Designing a minibinder against the bacterial toxin RelE

The target is RelE, the toxin of a bacterial addiction module, or toxin-antitoxin pair.

Target sequence: MENYKPYFAPEFLKQTEKHQHLKKILAKKVRLLCENPYANCKSELLVGELKGLRSARVTKSFRIIFTICEECRNRKFQNLVGCSNTICKEMDLKTTIFLTFGTHDMAYSKKPSIK

The starting binder has 69 residues: QSLAEAYRNVSNFQPGSALFKLLLAISMLSDEEVDKVDVEEVEELAKKAKSKEELVKALEEYLKKKEQQ

The site on RelE includes a strand from Lys5 to Phe8 and helical stretches running from Phe12 to Glu17 and from Lys23 to Glu35. All structures here are computed, and each change in binding reflects how a structure prediction model rates a variant's interface, with nothing measured. Each variant is made from the best design so far and compared with it.

1. Binder leucine 29, in a loop, goes to tyrosine. The model cannot place the starting binder on RelE with confidence, so the leucine has no known partners. The variant ranks about the same and is set aside. Its position is just as uncertain, which leaves little to learn about the tyrosine.

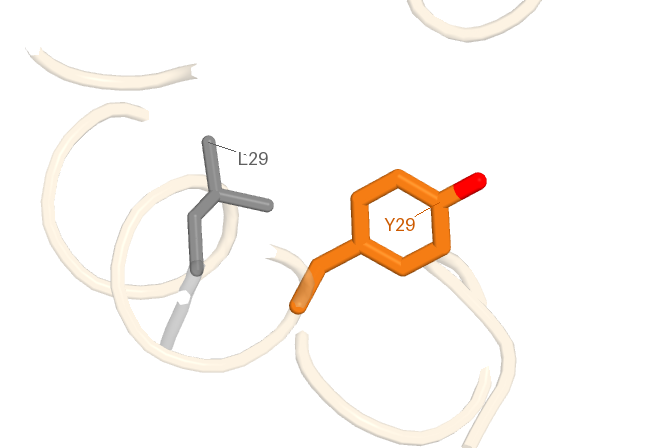
Leucine 29 to tyrosine, with no target residue near enough to draw; close-ups show the old side chain in gray, the new one in orange and target residues in blue. Here and below, any dashes link polar atoms that lie close in one sampled model; the text goes by what most predictions agree on, which may be fewer bonds.

2. Glutamate 43, in the binder's fourth helix, becomes phenylalanine, again with no reliable contacts to start from. Predicted affinity rises sharply, and this becomes the best design so far. The binder now has a defined placement, with Phe43 against the target's Lys23. Lysine has a long hydrocarbon stem beneath its charged tip, and an aromatic ring probably makes a good cover for it.

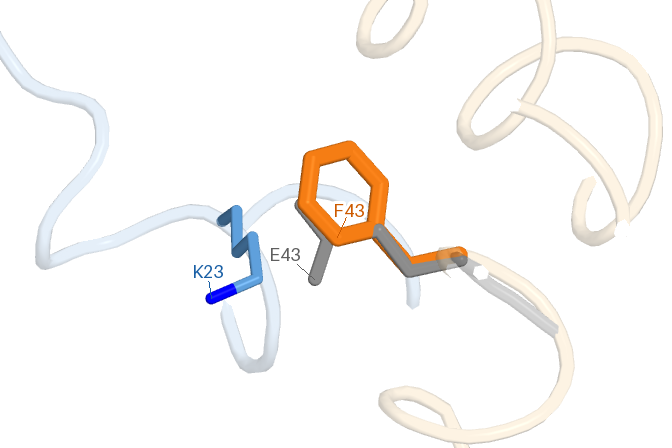
Glutamate 43 to phenylalanine beside target Lys23, with the old binder laid onto the new pose.

3. With Phe43 in place, leucine 19 goes to histidine and leucine 29 to tyrosine. Leu19, in the second helix, rests against the target's Glu17, Gln20 and Lys23, while Leu29 forms a backbone hydrogen bond with target Arg31. Computed binding drops steeply, and the pair is discarded. The model no longer settles on a placement, and this variant alone cannot show which mutation is responsible.

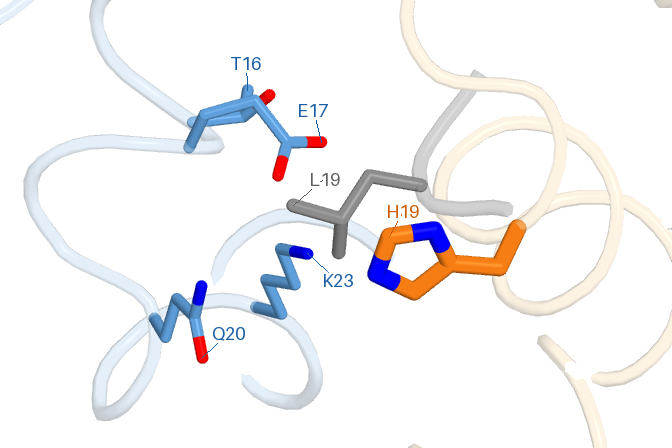
Leucine 19 to histidine, with target Thr16, Glu17, Gln20 and Lys23.

4. Binder leucine 29, with its backbone bond to target Arg31, is trimmed to alanine. The variant ranks far lower and is not kept. The bond survives, binder Ile26 adds its own backbone bond to Arg31, and binder Leu24 reaches target Phe8, while Leu19 loses target Gln20. These contacts do not explain so large a fall. The leucine side chain may help hold the binder's loop in shape.

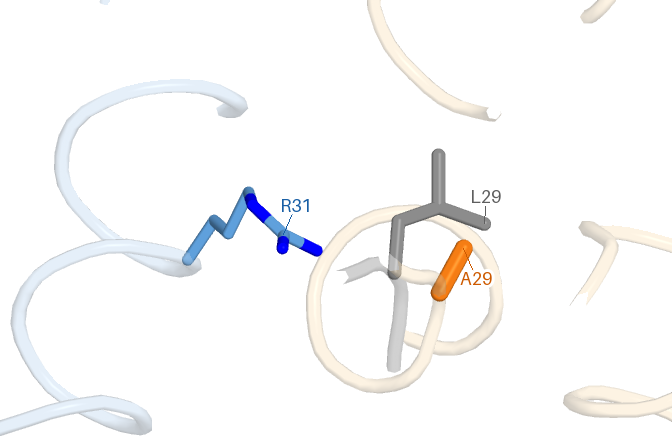
Leucine 29 to alanine near target Arg31.

5. Leucine 29 to tyrosine is now tried alone on the Phe43 design, where the leucine is hydrogen bonded to target Arg31. The mutation is predicted to diminish binding greatly, so leucine stays. The complex again becomes uncertain, perhaps because a broad, rigid ring fits this loop poorly. Tyrosine alone could thus account for the loss in variant 3, and its apparent harmlessness in variant 1 probably means there was no defined interface to spoil.

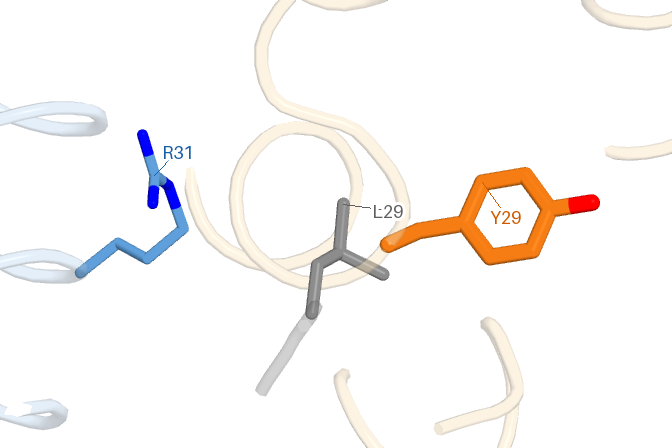
Leucine 29 to tyrosine near target Arg31.

6. Methionine replaces the same leucine 29, the loop residue bonded to target Arg31. Computed binding holds about level, and the best design so far is unchanged. Met29 only grazes the target's Asn3 and Arg31. Taken with alanine and tyrosine, this suggests that a nonpolar side chain of roughly leucine's size matters more here than the backbone bond does.

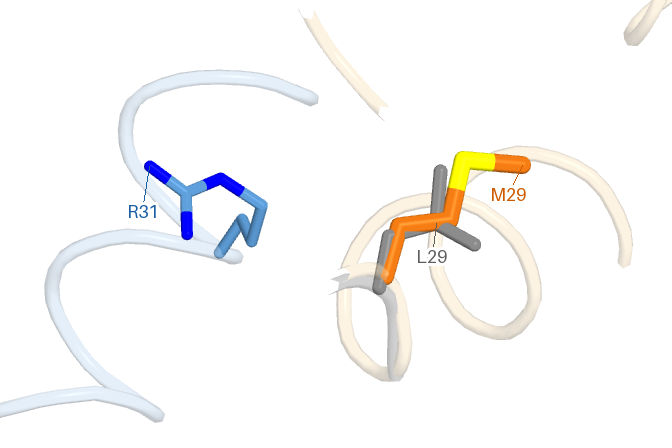
Leucine 29 to methionine near target Arg31.

7. Binder phenylalanine 43, which lies against target Lys23, goes to aspartate. Predicted affinity falls a long way, and the mutation is rejected. The model loses confidence in where the binder sits. An acid might seem a natural partner for lysine, but neither aspartate nor the original glutamate gives a defined complex, which points to packing as this position's job.

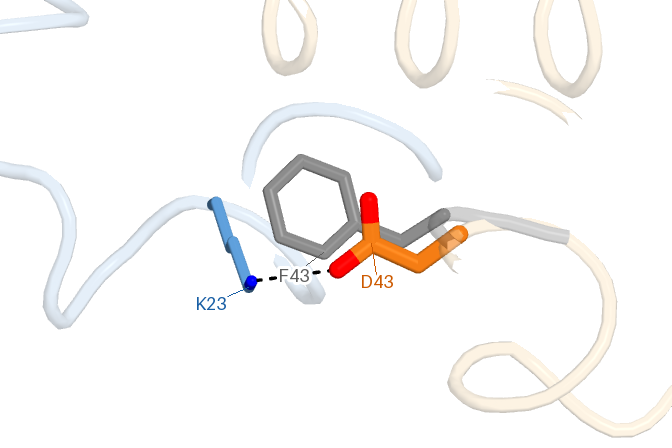
Phenylalanine 43 to aspartate beside target Lys23.

8. Leucine 23 in the binder's second helix becomes glycine. The leucine nestles among the target's Phe8, Leu26 and Ala27. This variant ranks much lower and is dropped, with no dependable placement left. Glycine leaves a hydrophobic patch uncovered and also tends to loosen helices, and either effect could contribute.

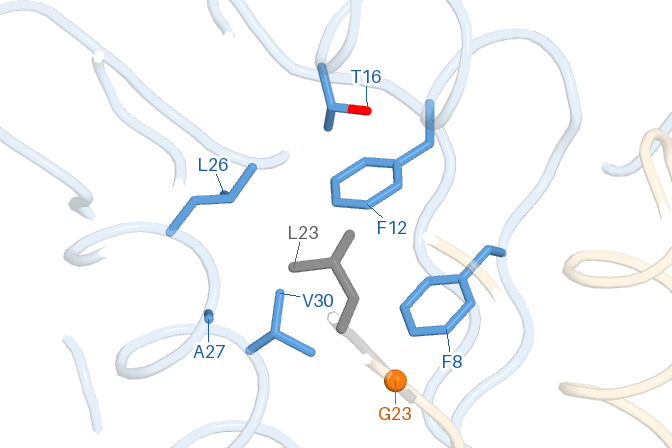
Leucine 23 to glycine, with the variant laid onto the earlier pose, among target Phe8, Phe12, Thr16, Leu26, Ala27 and Val30.

9. At the binder's N-terminus, glutamine 1 goes to phenylalanine. The glutamine only brushes target Glu2. The ranking hardly moves, so glutamine remains. Phe1 makes the same glancing contact, and a ring on a loose chain end probably has nothing to settle into.

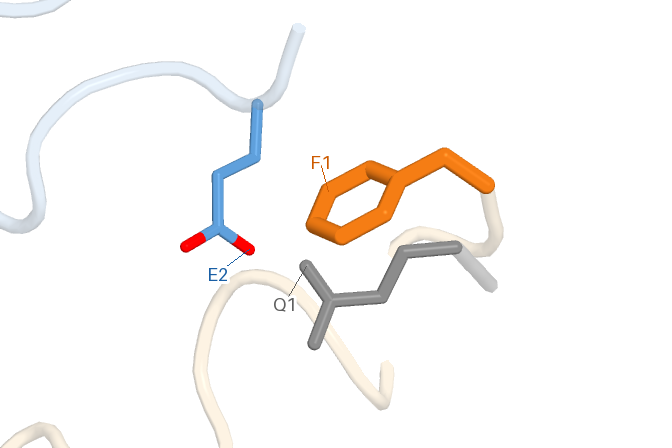
Glutamine 1 to phenylalanine near target Glu2.

10. Binder leucine 19, packed against the target's Glu17, Gln20 and Lys23, changes to serine. Computed binding goes down, and the variant is left behind. Ser19 touches target Thr16 and hydrogen bonds with Glu17. Elsewhere, binder Val10 picks up target Lys5 and Pro6, and binder Leu23 reaches target Phe12. The additions apparently do not make up for losing leucine's broader nonpolar cover, which extended to Lys23.

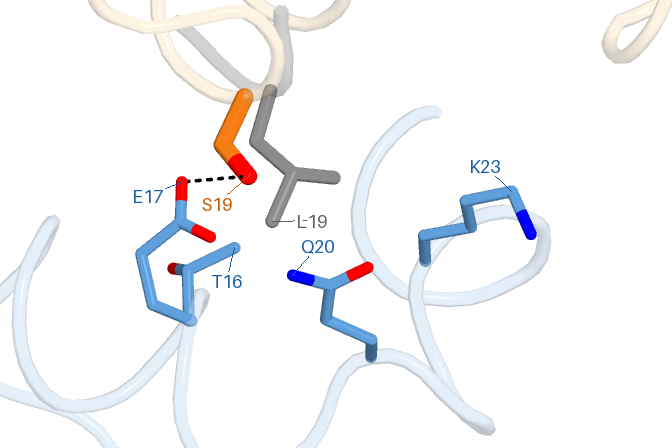
Leucine 19 to serine, with target Thr16, Glu17, Gln20 and Lys23.

11. Phenylalanine 43, the binder's ring on target Lys23, is cut back to alanine. Predicted affinity falls heavily, so the ring is retained. Ala43 makes no lasting contact with RelE, and binder Leu19 slips off target Gln20. Simply removing the original negative charge therefore seems insufficient to explain variant 2, and the ring itself is likely needed.

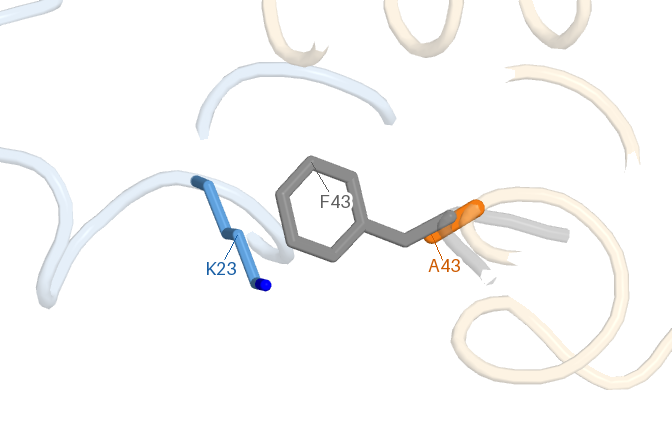
Phenylalanine 43 to alanine beside target Lys23.

12. Binder leucine 19 and leucine 29 both become tyrosine. The first sits against the target's Glu17, Gln20 and Lys23, and the second bonds to Arg31 through the backbone. The pair is predicted to diminish binding severely and is not carried forward. The binder shifts, with Tyr19 keeping only Lys23 and Tyr29 just skimming Arg31. Binder Ser27 gains a backbone bond to Arg31, while binder Leu23 loses target Leu26. Since Tyr29 is very costly by itself, the effect of Tyr19 remains unknown.

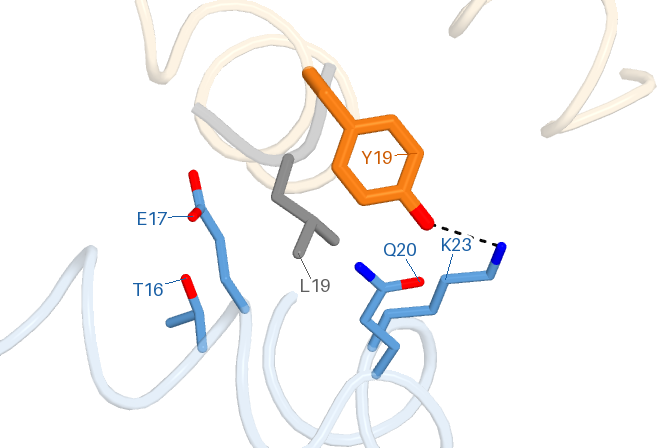
Leucine 19 to tyrosine, with target Thr16, Glu17, Gln20 and Lys23.

13. Binder glutamine 1, in marginal contact with target Glu2, goes to histidine. Computed binding is essentially unchanged, and the mutation is not adopted. His1 finds no stable partner on RelE, further evidence that this chain end contributes little.

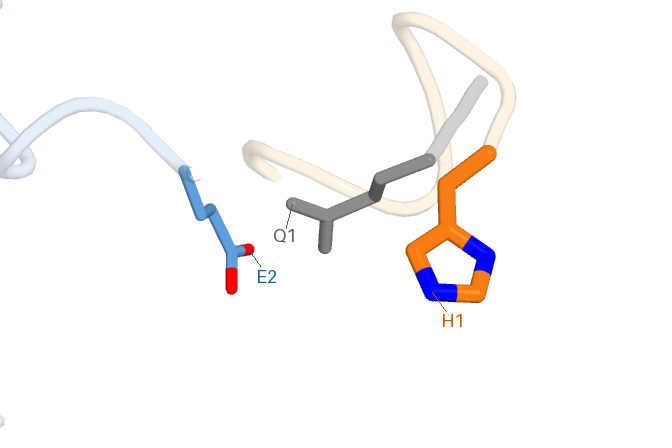
Glutamine 1 to histidine near target Glu2.

14. Isoleucine 26, in the binder's second helix, becomes tyrosine. The isoleucine leans on the target's Ala27 and Arg31. The variant ranks higher and takes over as the best design so far. Tyr26 keeps Ala27 and trades Arg31 for target Lys28, while binder Ser27 comes to rest on target Cys34. As at position 43, a ring may be benefiting from a lysine's stem, and tyrosine's hydroxyl suits such polar surroundings.

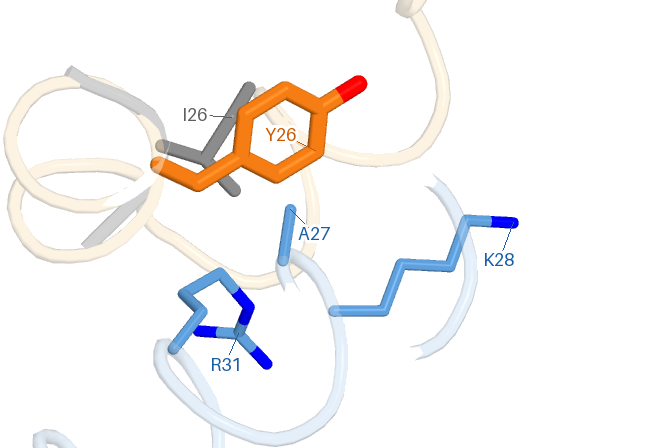
Isoleucine 26 to tyrosine, with target Ala27, Lys28 and Arg31.

15. On the design carrying Tyr26 and Phe43, aspartate 31 goes to lysine and lysine 36 to methionine, both in the third helix. Binder Asp31 forms a salt bridge with target Arg31 but also lies near the negative Glu35 of RelE, and binder Lys36 has no consistent target contact. Predicted affinity rises, and both mutations join the best design so far. Lys31 only lightly touches Arg31 and Glu35, and Met36 stays clear of the target. Binder Ser11 gains a hydrogen bond to the backbone of target Phe8, binder Leu22 meets target Ala27, and binder Leu23 adds target Phe12. Meanwhile binder Leu19 and Leu24 let go of target Gln20 and Pro6, respectively. Relief of repulsion from Glu35 may outweigh the lost salt bridge, but neither mutation is tested alone, so the credit belongs to the pair.

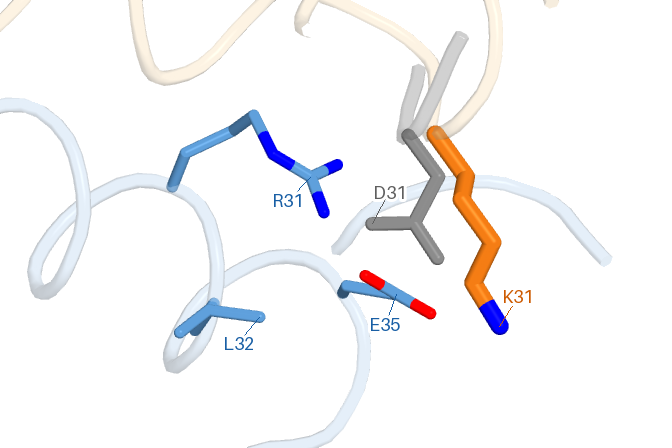
Aspartate 31 to lysine, with target Arg31, Leu32 and Glu35.

16. Serine 11, the binder loop residue now bonded to the backbone of target Phe8, changes to valine. The variant ranks about even, and serine is kept. Valine has no hydroxyl and makes no persistent contact with RelE, so the hydrogen bond appears dispensable.

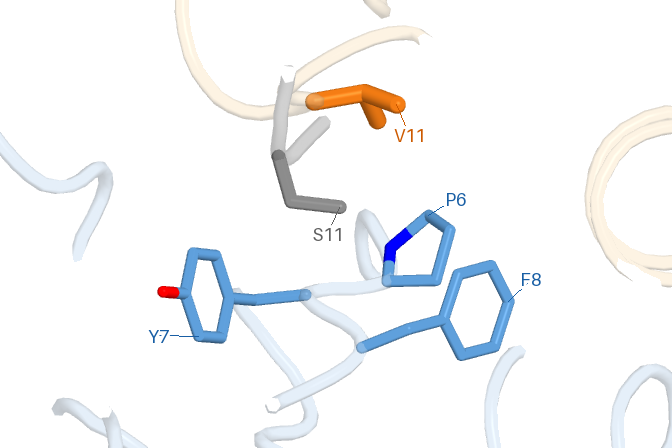
Serine 11 to valine beside target Pro6, Tyr7 and Phe8.

17. Phenylalanine 20, in the binder's second helix, goes to methionine. The ring packs against the target's Phe8 and Leu13. Predicted affinity stays much the same, and the best design so far stands. Met20 covers the same residues, although binder Ser11 loses its bond to Phe8. This spot seems to accept nonpolar bulk whether or not it is aromatic.

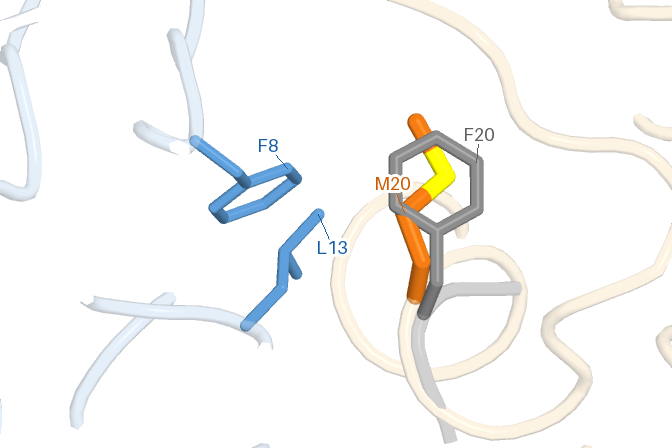
Phenylalanine 20 to methionine against target Phe8 and Leu13.

18. Glutamate 5, in the binder's first helix and in faint contact with target Lys5, becomes leucine. Computed binding shows no real change, and the mutation is passed over. Leu5 does not engage the target in any steady way, suggesting that the nearby opposite charges were adding little.

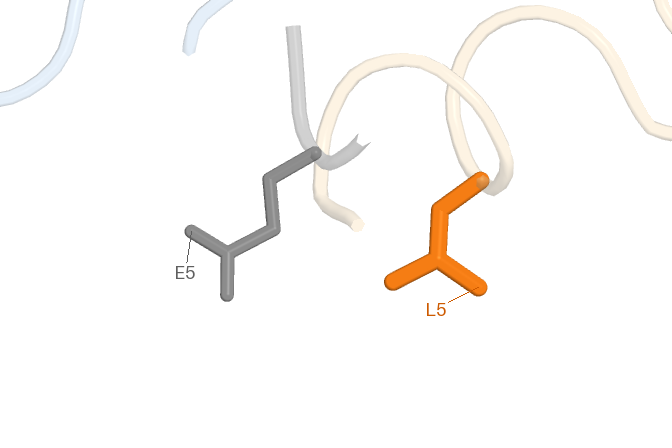
Glutamate 5 to leucine, with the old binder laid onto the new pose and no target residue near enough to draw.

The overall best is variant 15, which carries isoleucine 26 to tyrosine, aspartate 31 to lysine, lysine 36 to methionine and glutamate 43 to phenylalanine. It ranks far above the start, and the model is confident in its interface.

Final sequence: QSLAEAYRNVSNFQPGSALFKLLLAYSMLSKEEVDMVDVEEVFELAKKAKSKEELVKALEEYLKKKEQQ

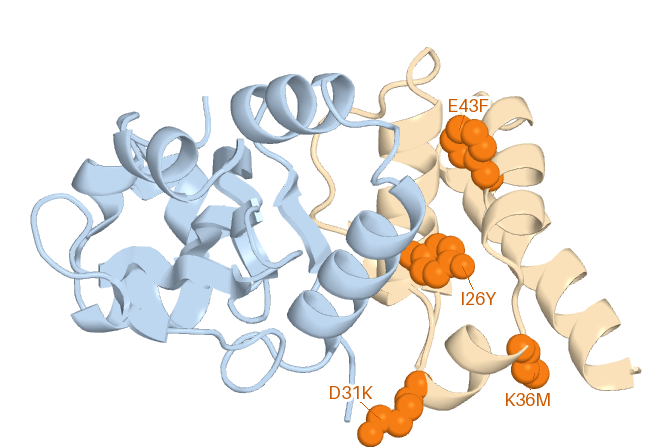
The final complex, with the target in pale blue, the binder in pale orange and the side chains that differ from the start as orange spheres.

Against RelE, the predictions favor an interface built on the binder's second helix. Binder Leu23 sits at its center, among the target's Phe8, Phe12, Leu26, Ala27 and Val30, and should not be reduced to glycine. Position 20 covers target Phe8 and Leu13 about equally well with phenylalanine or methionine. At position 19, leucine lying across the target's Thr16, Glu17 and Lys23 is preferred to a small polar serine.

The predictions also favor aromatic rings against the target's lysines. Binder Phe43 on Lys23 brings the largest gain, with alanine and the acids far behind, and binder Tyr26 by Ala27 and Lys28 adds to it. Loop position 29, next to target Arg31, does best with leucine or methionine, and both alanine and tyrosine are to be avoided there.

Polar contacts are a less certain guide. The final model has salt bridges from binder Arg8 to target Asp92 and from binder Glu40 to target Lys23, but neither is tested. Binder Lys31 and Met36 are favored together despite costing a salt bridge, and the mutations tried at binder positions 1, 5 and 11 make little difference. Above all, the predictions favor keeping well-sized nonpolar side chains on RelE's hydrophobic patch and the lysine stems around it.